# Nanobody variants against orotate phosphoribosyltransferase

The target was orotate phosphoribosyltransferase from Flavobacteriia.

Target sequence: MNLESRTVQTQKTPQQLFEFLTQVENYKQLMPDDTKFETHDDDKFLFGLKGMPEIKLGLQESVPFTNVTLGSTSDKLAFTLSCDIEQVANGSQAQLIFNGDFNAMMTMMIKSPIKKFLEQLASGLEKL

Starting nanobody, numbered sequentially along the chain: EVQLVESGGGLVQAGGSLRLSCAASGFTFTSYIMGWYRQAPGKQRVVVASILSTGSTYYPDSVKGRFTISRDNAKNTVYLQMNSLKPEDTAVYYCAKLTPFEPGDPEHWGQGTQVTVSS

The predicted pose of the binder on its target:
């Protein structure tokens, strides 16, 4: 399963956006107001999407100023949330990508909530 | 503790209908995807329906159009309406709590309810 947000623009430069997205506490302000959100170990966080179990993510290898990657904290189930960053005249252009190996039933069940979540995050980035 | 209690199974002639119920407790019901599985004699458990707390559903092709999953979040209850039943639908039916971001099959099952469809 591979899902992408719309592409958005923000006033933050690529360096500023990269530094923002590599501090896991900052993801709380991108979440819907009633979202359960907790940080762990400076590089990990969890959040609760409505109607779904908690999602746990941690910082993985990223490419400075062009890509931030968050991955599942479990070795047993690989999925990632990443942000591609490009410089534009008045800041940055960003796109969020969710990628993971899920069975056909789970892909159909979670595709819409995850896509909605990506669009909510993208809207949050646009307001920075 | 997680508890899932299925009911509503029985013997029915082909072409008939049954409605299964599953009473759930011991967890935040609205935080989970709920599902119905079945196990025919000598076979593995397979999913026949699942539902988000927001109402979105999944069905495999073998039951699509005949089975309807629903949930009542105020009563912590999941239902399976089974119409146009076939002898191939004969199985023990189980309610399950689904965890998509954890590996493996559901960890918590009810005791199951027998559905037998005579030809």
């Amino acid at each position: 399963m591979n899902l992408e947000s719309r592409t958005v623009q923000t006033q933050k430069t690529p360096q500023q956006l990269f530094e923002f997205l590599t501090q896991v506490e900052n993801y709380k302000q991108l979440m819907p107001d009633d979202t359960k959100f907790e940080t762990h170990d400076d590089d990990k966080f969890l959040f609760g999407l409505k109607g779904m179990p908690e999602i746990k993510l941690g910082l993985q290898e990223s490419v400075p100023f062009t890509n931030v990657t968050l991955g599942s904290t479990s070795d047993k189930l690989a999925f990632t949330l990443s942000c591609d960053i490009e410089q534009v005249a008045n800041g940055s252009q960003a796109q969020l990508i969710f990628n993971g190996d899920f069975n056909a039933m789970m892909t159909m069940m979670i595709k819409s909530p995850i896509k909605k979540f990506l669009e909510q995050l993208a809207s949050g980035l646009e307001k920075l | 503790e997680v508890q899932l209690v299925e009911s509503g199974g029985g013997l029915v002639q082909a072409g008939g209908s049954l409605r299964l119920s599953c009473a759930a407790s011991g967890f935040t019901f609205t935080s989970y995807i709920m599902g119905w599985y079945r196990q025919a004699p000598g076979k593995q458990r397979v999913v026949v329906a699942s539902i988000l707390s927001t109402g979105s559903t999944y069905y495999p092709d073998s039951v699509k159009g005949r089975f309807t999953i629903s949930r009542d979040n105020a009563k912590n209850t999941v239902y399976l309406q089974m119409n146009s039943l076939k002898p191939e639908d004969t199985a023990v039916y189980y309610c399950a709590k689904l965890t998509p971001f954890e590996p493996g099959d559901p960890e918590h099952w009810g005791q199951g309810t027998q559905v037998t469809v005579s030809s």

All structures and effects on binding here were computed predictions, not measurements.

## Round 1

Swapping the binder's tyrosine 58 to methionine and proline 100 to tryptophan suggested far poorer binding in the model. Tyr58 in CDR2 had rested against target Met105, Met108 and Met109, and Pro100 in CDR3 against target Pro53, Met106 and Ile110. The variant could not be placed reliably, so its contacts were unknown. Tryptophan may have been too bulky, but neither swap was tested alone. The starting design remained the running best.

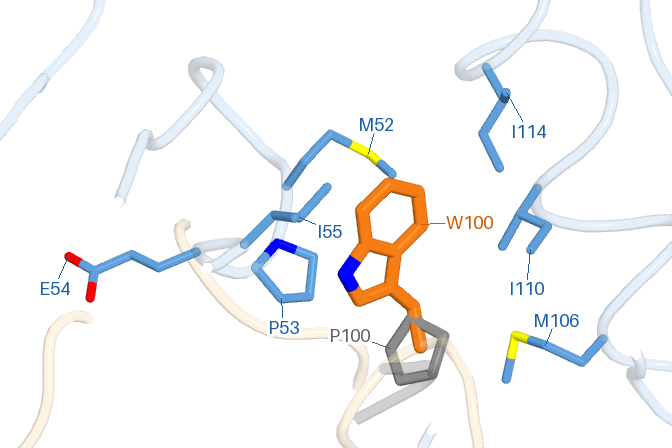
Proline 100 to tryptophan, with the old side chain gray, the new one orange, and target residues including Pro53, Met106 and Ile110 blue. Dashes in these pictures mark polar contacts in a single prediction; the text follows the consensus of the predictions, so the two can differ.

## Round 2

Binding-wise, the variant with threonine 99 to asparagine and proline 106 to tyrosine was predicted to be greatly improved. In CDR3, Asn99 settled against target Pro53, which threonine had only grazed. Tyr106 made a hydrogen bond to target Asn103, something proline's side chain could not offer. Binder Glu102 also gained a salt bridge with target Lys56, while binder Pro100 traded target Pro53 and Ile110 for Phe102, suggesting that the loop had reseated. Both swaps were carried forward.

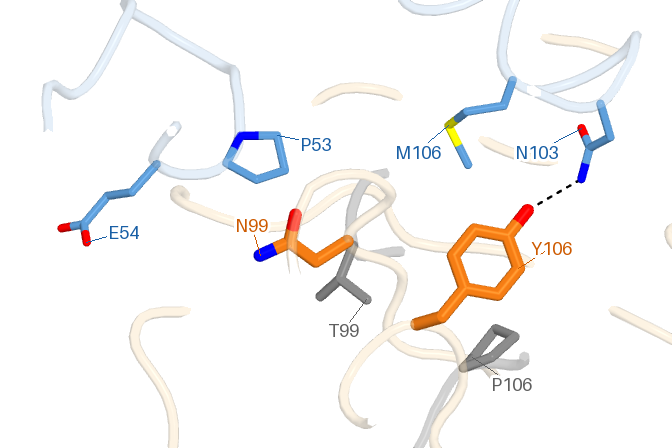
Threonine 99 to asparagine and proline 106 to tyrosine, with target Pro53, Glu54, Asn103 and Met106.

## Round 3

With serine 53 to alanine and threonine 54 to serine, modelled binding stayed about where it was. In CDR2, Ala53 sat more firmly against target Gly51 than serine had, while Ser54 brushed Gly51 but no longer target Lys50. The new salt bridge and hydrogen bond from round 2 both disappeared, hinting that neither was essential. The swaps were not kept.

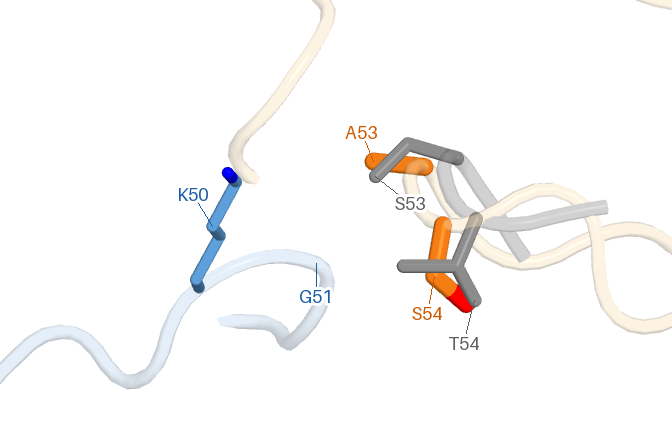
Serine 53 to alanine and threonine 54 to serine, beside target Lys50 and Gly51.

## Round 4

The complex bearing serine 31 to valine and threonine 54 to asparagine was predicted to be looser than with the running best. Ser31 in CDR1 had skimmed target Met52 and Pro53, and valine skimmed Pro53 and Glu54. Binder Asn54 made firmer contact with target Gly51. A nonpolar group beside an acid may have been a poor match, though the contacts gave no clear cause. Both swaps were dropped.

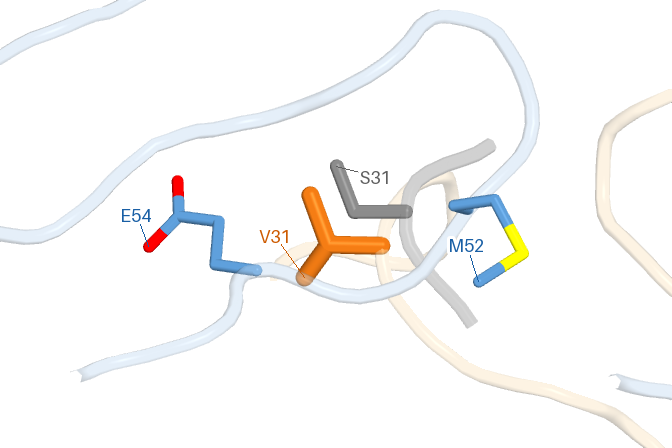
Serine 31 to valine, near target Met52 and Glu54.

## Round 5

Modelling serine 53 to glycine and asparagine 99 to aspartate suggested better binding. Where serine had hardly reached target Gly51, binder Gly53 formed a hydrogen bond between the two backbones, plausibly because glycine's flexibility allowed a closer approach. Asp99 kept asparagine's contact with target Pro53, and binder Pro100 returned to target Pro53 and Ile110. Both swaps entered the running best.

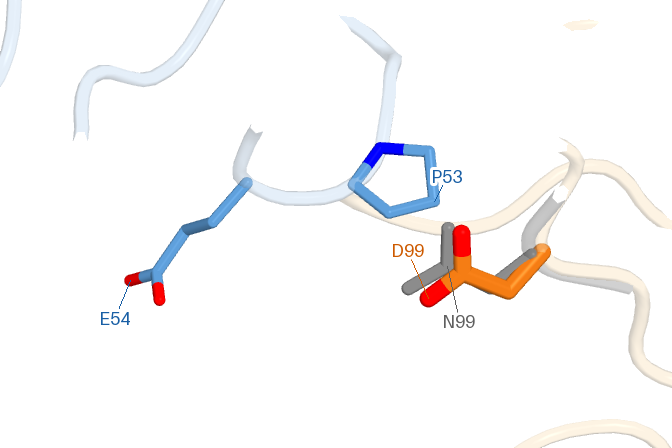
Asparagine 99 to aspartate, with target Pro53 and Glu54.

## Round 6

The variant with threonine 30 to serine and aspartate 99 to asparagine had improved predicted binding. Binder position 30 still only grazed target Gly51, and position 99 still lay against target Pro53. Binder Phe101 added a contact with that proline, while Pro100 moved back to target Phe102. Removing a negative charge near target Glu54 may have helped, although the swaps were not separated. Both were kept.

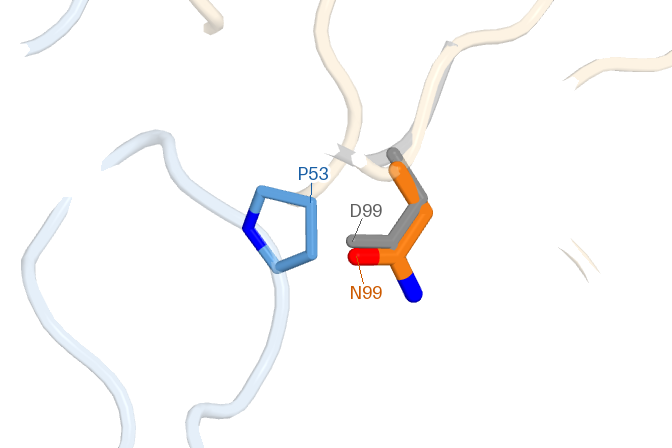
Aspartate 99 to asparagine, beside target Pro53.

## Round 7

When it came to glycine 53 to alanine and serine 56 to threonine, computed binding got much worse. Ala53 touched target Gly51 but lacked glycine's backbone hydrogen bond, and binder Thr54 lost target Lys50. Thr56, like serine, scarcely met target Met109. The added methyl at position 53 probably disturbed the backbone pairing; in round 3, there had been no such bond to lose. The running best stood.

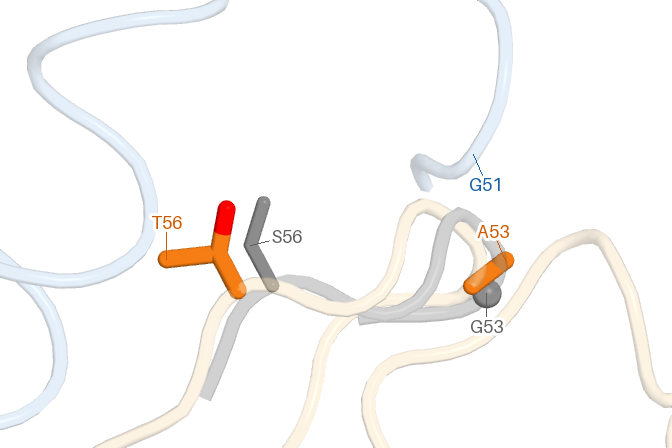
Glycine 53 to alanine and serine 56 to threonine, with target Gly51.

## Round 8

With tyrosine 32 to histidine and proline 103 to leucine, the complex was expected to be looser than with the running best. His32 kept tyrosine's contact with target Pro53. Leu103 reached target Lys76, whereas proline had only brushed target Ser74, and the salt bridge to target Lys56 returned. Histidine's smaller ring or the loss of proline's stiffness may have outweighed those gains. Neither swap was retained.

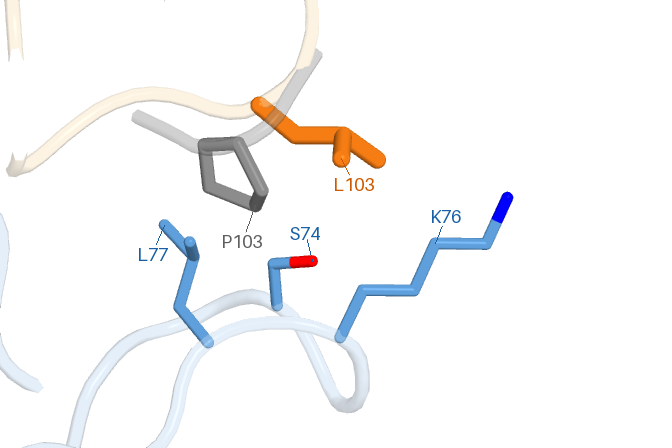
Proline 103 to leucine, near target Ser74, Lys76 and Leu77.

## Round 9

Predictions for glycine 53 to serine and phenylalanine 101 to tyrosine suggested far poorer binding. Gly53 had supplied the backbone hydrogen bond, and Phe101 had nestled among target Met52, Pro53, Ile55, Phe79, Phe102 and Ile110. No trustworthy arrangement emerged for the variant. Burying a hydroxyl in such an oily pocket could be costly, but losing glycine may also have mattered. Both swaps were discarded.

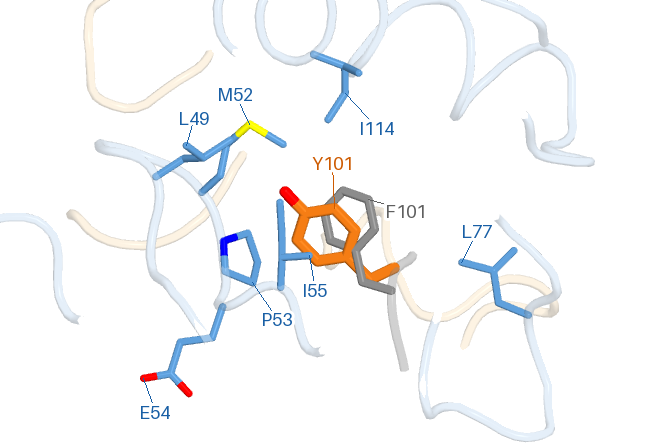
Phenylalanine 101 to tyrosine, with target residues including Met52, Pro53, Ile55 and Ile114.

## Round 10

Binding-wise, the variant with serine 30 to threonine and leucine 52 to serine was predicted to be impaired. Binder position 30 stayed at the fringe of target Gly51. Leu52 in CDR2 had leaned on target Met109, which serine hardly reached, and binder Tyr58 lost that methionine too. A small polar residue likely covered this hydrophobic helix surface poorly. The running best was unchanged.

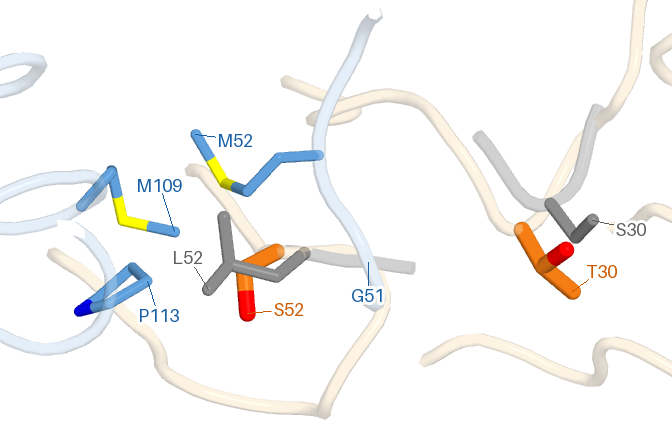
Leucine 52 to serine and serine 30 to threonine, with target Gly51, Met52, Met109 and Pro113.

## Round 11

With serine 31 to tyrosine and threonine 57 to alanine, modelled binding got worse. Tyr31 replaced serine's glancing contacts with firmer ones to target Lys36, Gly48 and Glu54, but neighbouring binder Tyr32 lost target Pro53. Ala57 gave up threonine's faint contact with target Met109. The large new ring may have shifted CDR1 at the expense of existing packing. Neither swap was kept.

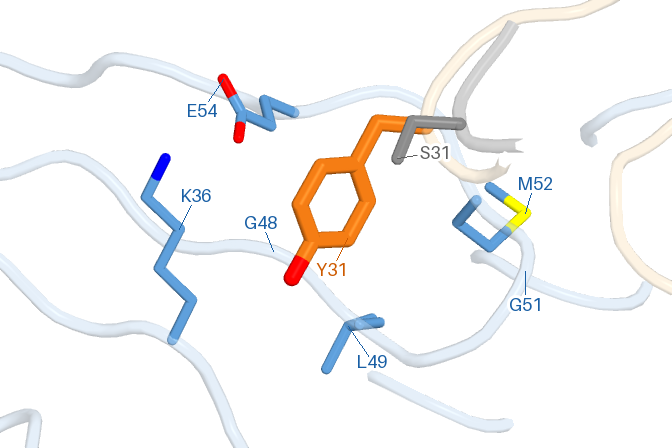
Serine 31 to tyrosine, among target residues including Lys36, Gly48 and Glu54.

## Round 12

The complex bearing serine 30 to threonine and leucine 52 to isoleucine was predicted to be about as tight as with the running best. Thr30 remained peripheral, while Ile52 held target Met109 and added target Met52. This variant differed from round 10's only at binder position 52, pointing to a preference for a medium hydrophobic side chain over serine. The running best stayed in place.

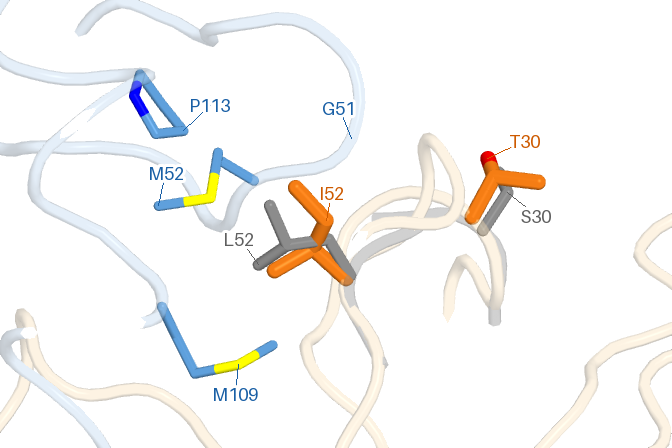
Leucine 52 to isoleucine and serine 30 to threonine, with target Gly51, Met52, Met109 and Pro113.

## Round 13

Modelling isoleucine 51 to histidine and leucine 52 to tryptophan suggested much poorer binding. His51 lost isoleucine's slight contact with target Met109. Trp52 reached well beyond leucine to target Met52, Pro53, Ile110 and Pro113, and hydrogen-bonded to the Met109 backbone. However, binder Tyr32, Ile33 and Thr54 each lost a partner. Tryptophan may have crowded them out, or histidine may have unsettled CDR2. Both swaps were dropped.

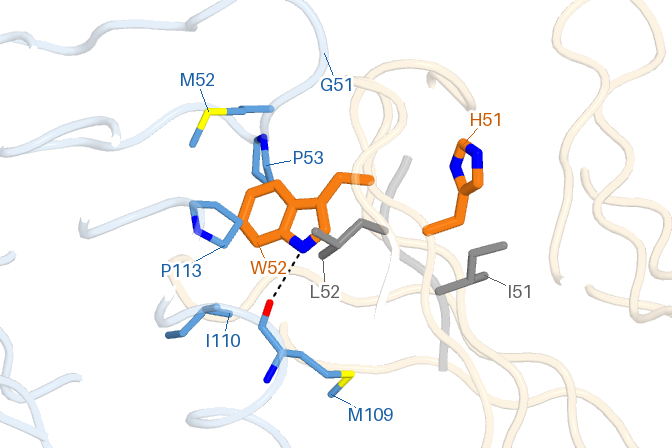
Leucine 52 to tryptophan and isoleucine 51 to histidine, with target residues including Met52, Pro53, Met109 and Ile110.

## Round 14

The variant with leucine 52 to serine and aspartate 105 to proline had severely impaired predicted binding. Ser52 again scarcely reached target Met109. Binder position 105 had no stable target contact before or after, yet binder Phe101 lost target Pro53. Proline may have distorted CDR3, compounding the loss of leucine. The running best stood.

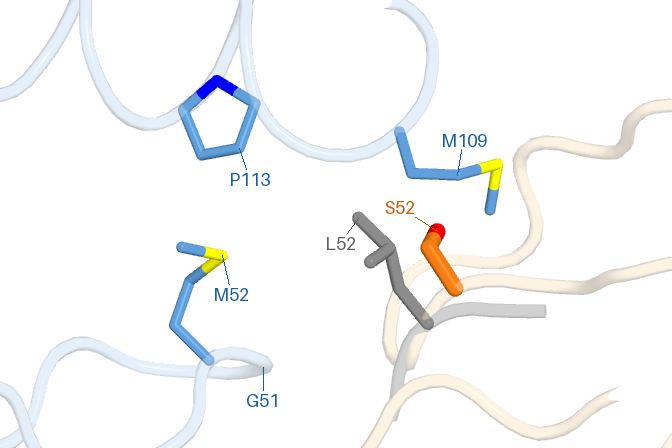
Leucine 52 to serine, near target Gly51, Met52, Met109 and Pro113.

## Round 15

When it came to serine 50 to phenylalanine and proline 103 to arginine, computed binding got far worse. Phe50 in CDR2 kept serine's contact with target Met109 and added Met105 and Met106, while binder Ile33 lost Met106. Arg103 exchanged proline's light touch on target Ser74 for packing and a backbone hydrogen bond with target Lys76. The contacts alone did not explain so large a drop, though crowding or a floppier CDR3 might have contributed. Neither swap was kept.

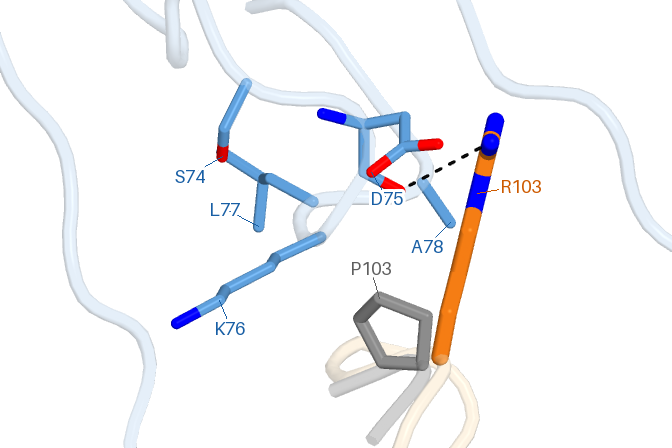
Proline 103 to arginine, beside target residues Ser74 through Ala78.

## The best design

The round 6 variant ranked highest, with far better predicted binding than the start. It carried threonine 30 to serine, serine 53 to glycine, threonine 99 to asparagine and proline 106 to tyrosine.

Final sequence: EVQLVESGGGLVQAGGSLRLSCAASGFTFSSYIMGWYRQAPGKQRVVVASILGTGSTYYPDSVKGRFTISRDNAKNTVYLQMNSLKPEDTAVYYCAKLNPFEPGDYEHWGQGTQVTVSS

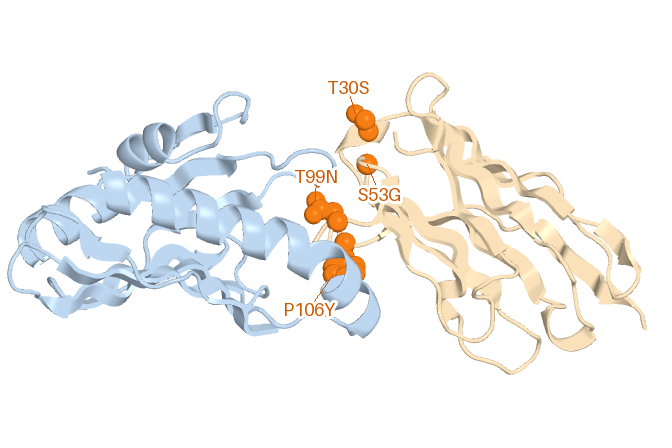
The final complex, with the target pale blue, the binder pale orange and side chains that differ from the start as orange spheres.

## What this target wants

The predictions favored hydrophobic cover for the target's helical Met105, Met106, Met108 and Met109, supplied by binder Ile33, Val47, Tyr58, Leu98, Pro100 and leucine or isoleucine at 52, alongside a small Ser50. Binder Phe101 filled the adjoining nonpolar pocket. Along the target's loop, they favored binder Gly53 for backbone pairing with target Gly51, and binder Tyr32 and a neutral Asn99 against target Pro53.

Because swaps came in pairs, most individual preferences remained inferences. The predictions disfavored binders with serine or tryptophan at 52, a side chain in place of Gly53, a hydroxyl on Phe101, more bulk at 31, 50 or 100, or a replacement for Pro103. Preserving the existing fit generally fared better than reaching for extra contacts with a large side chain.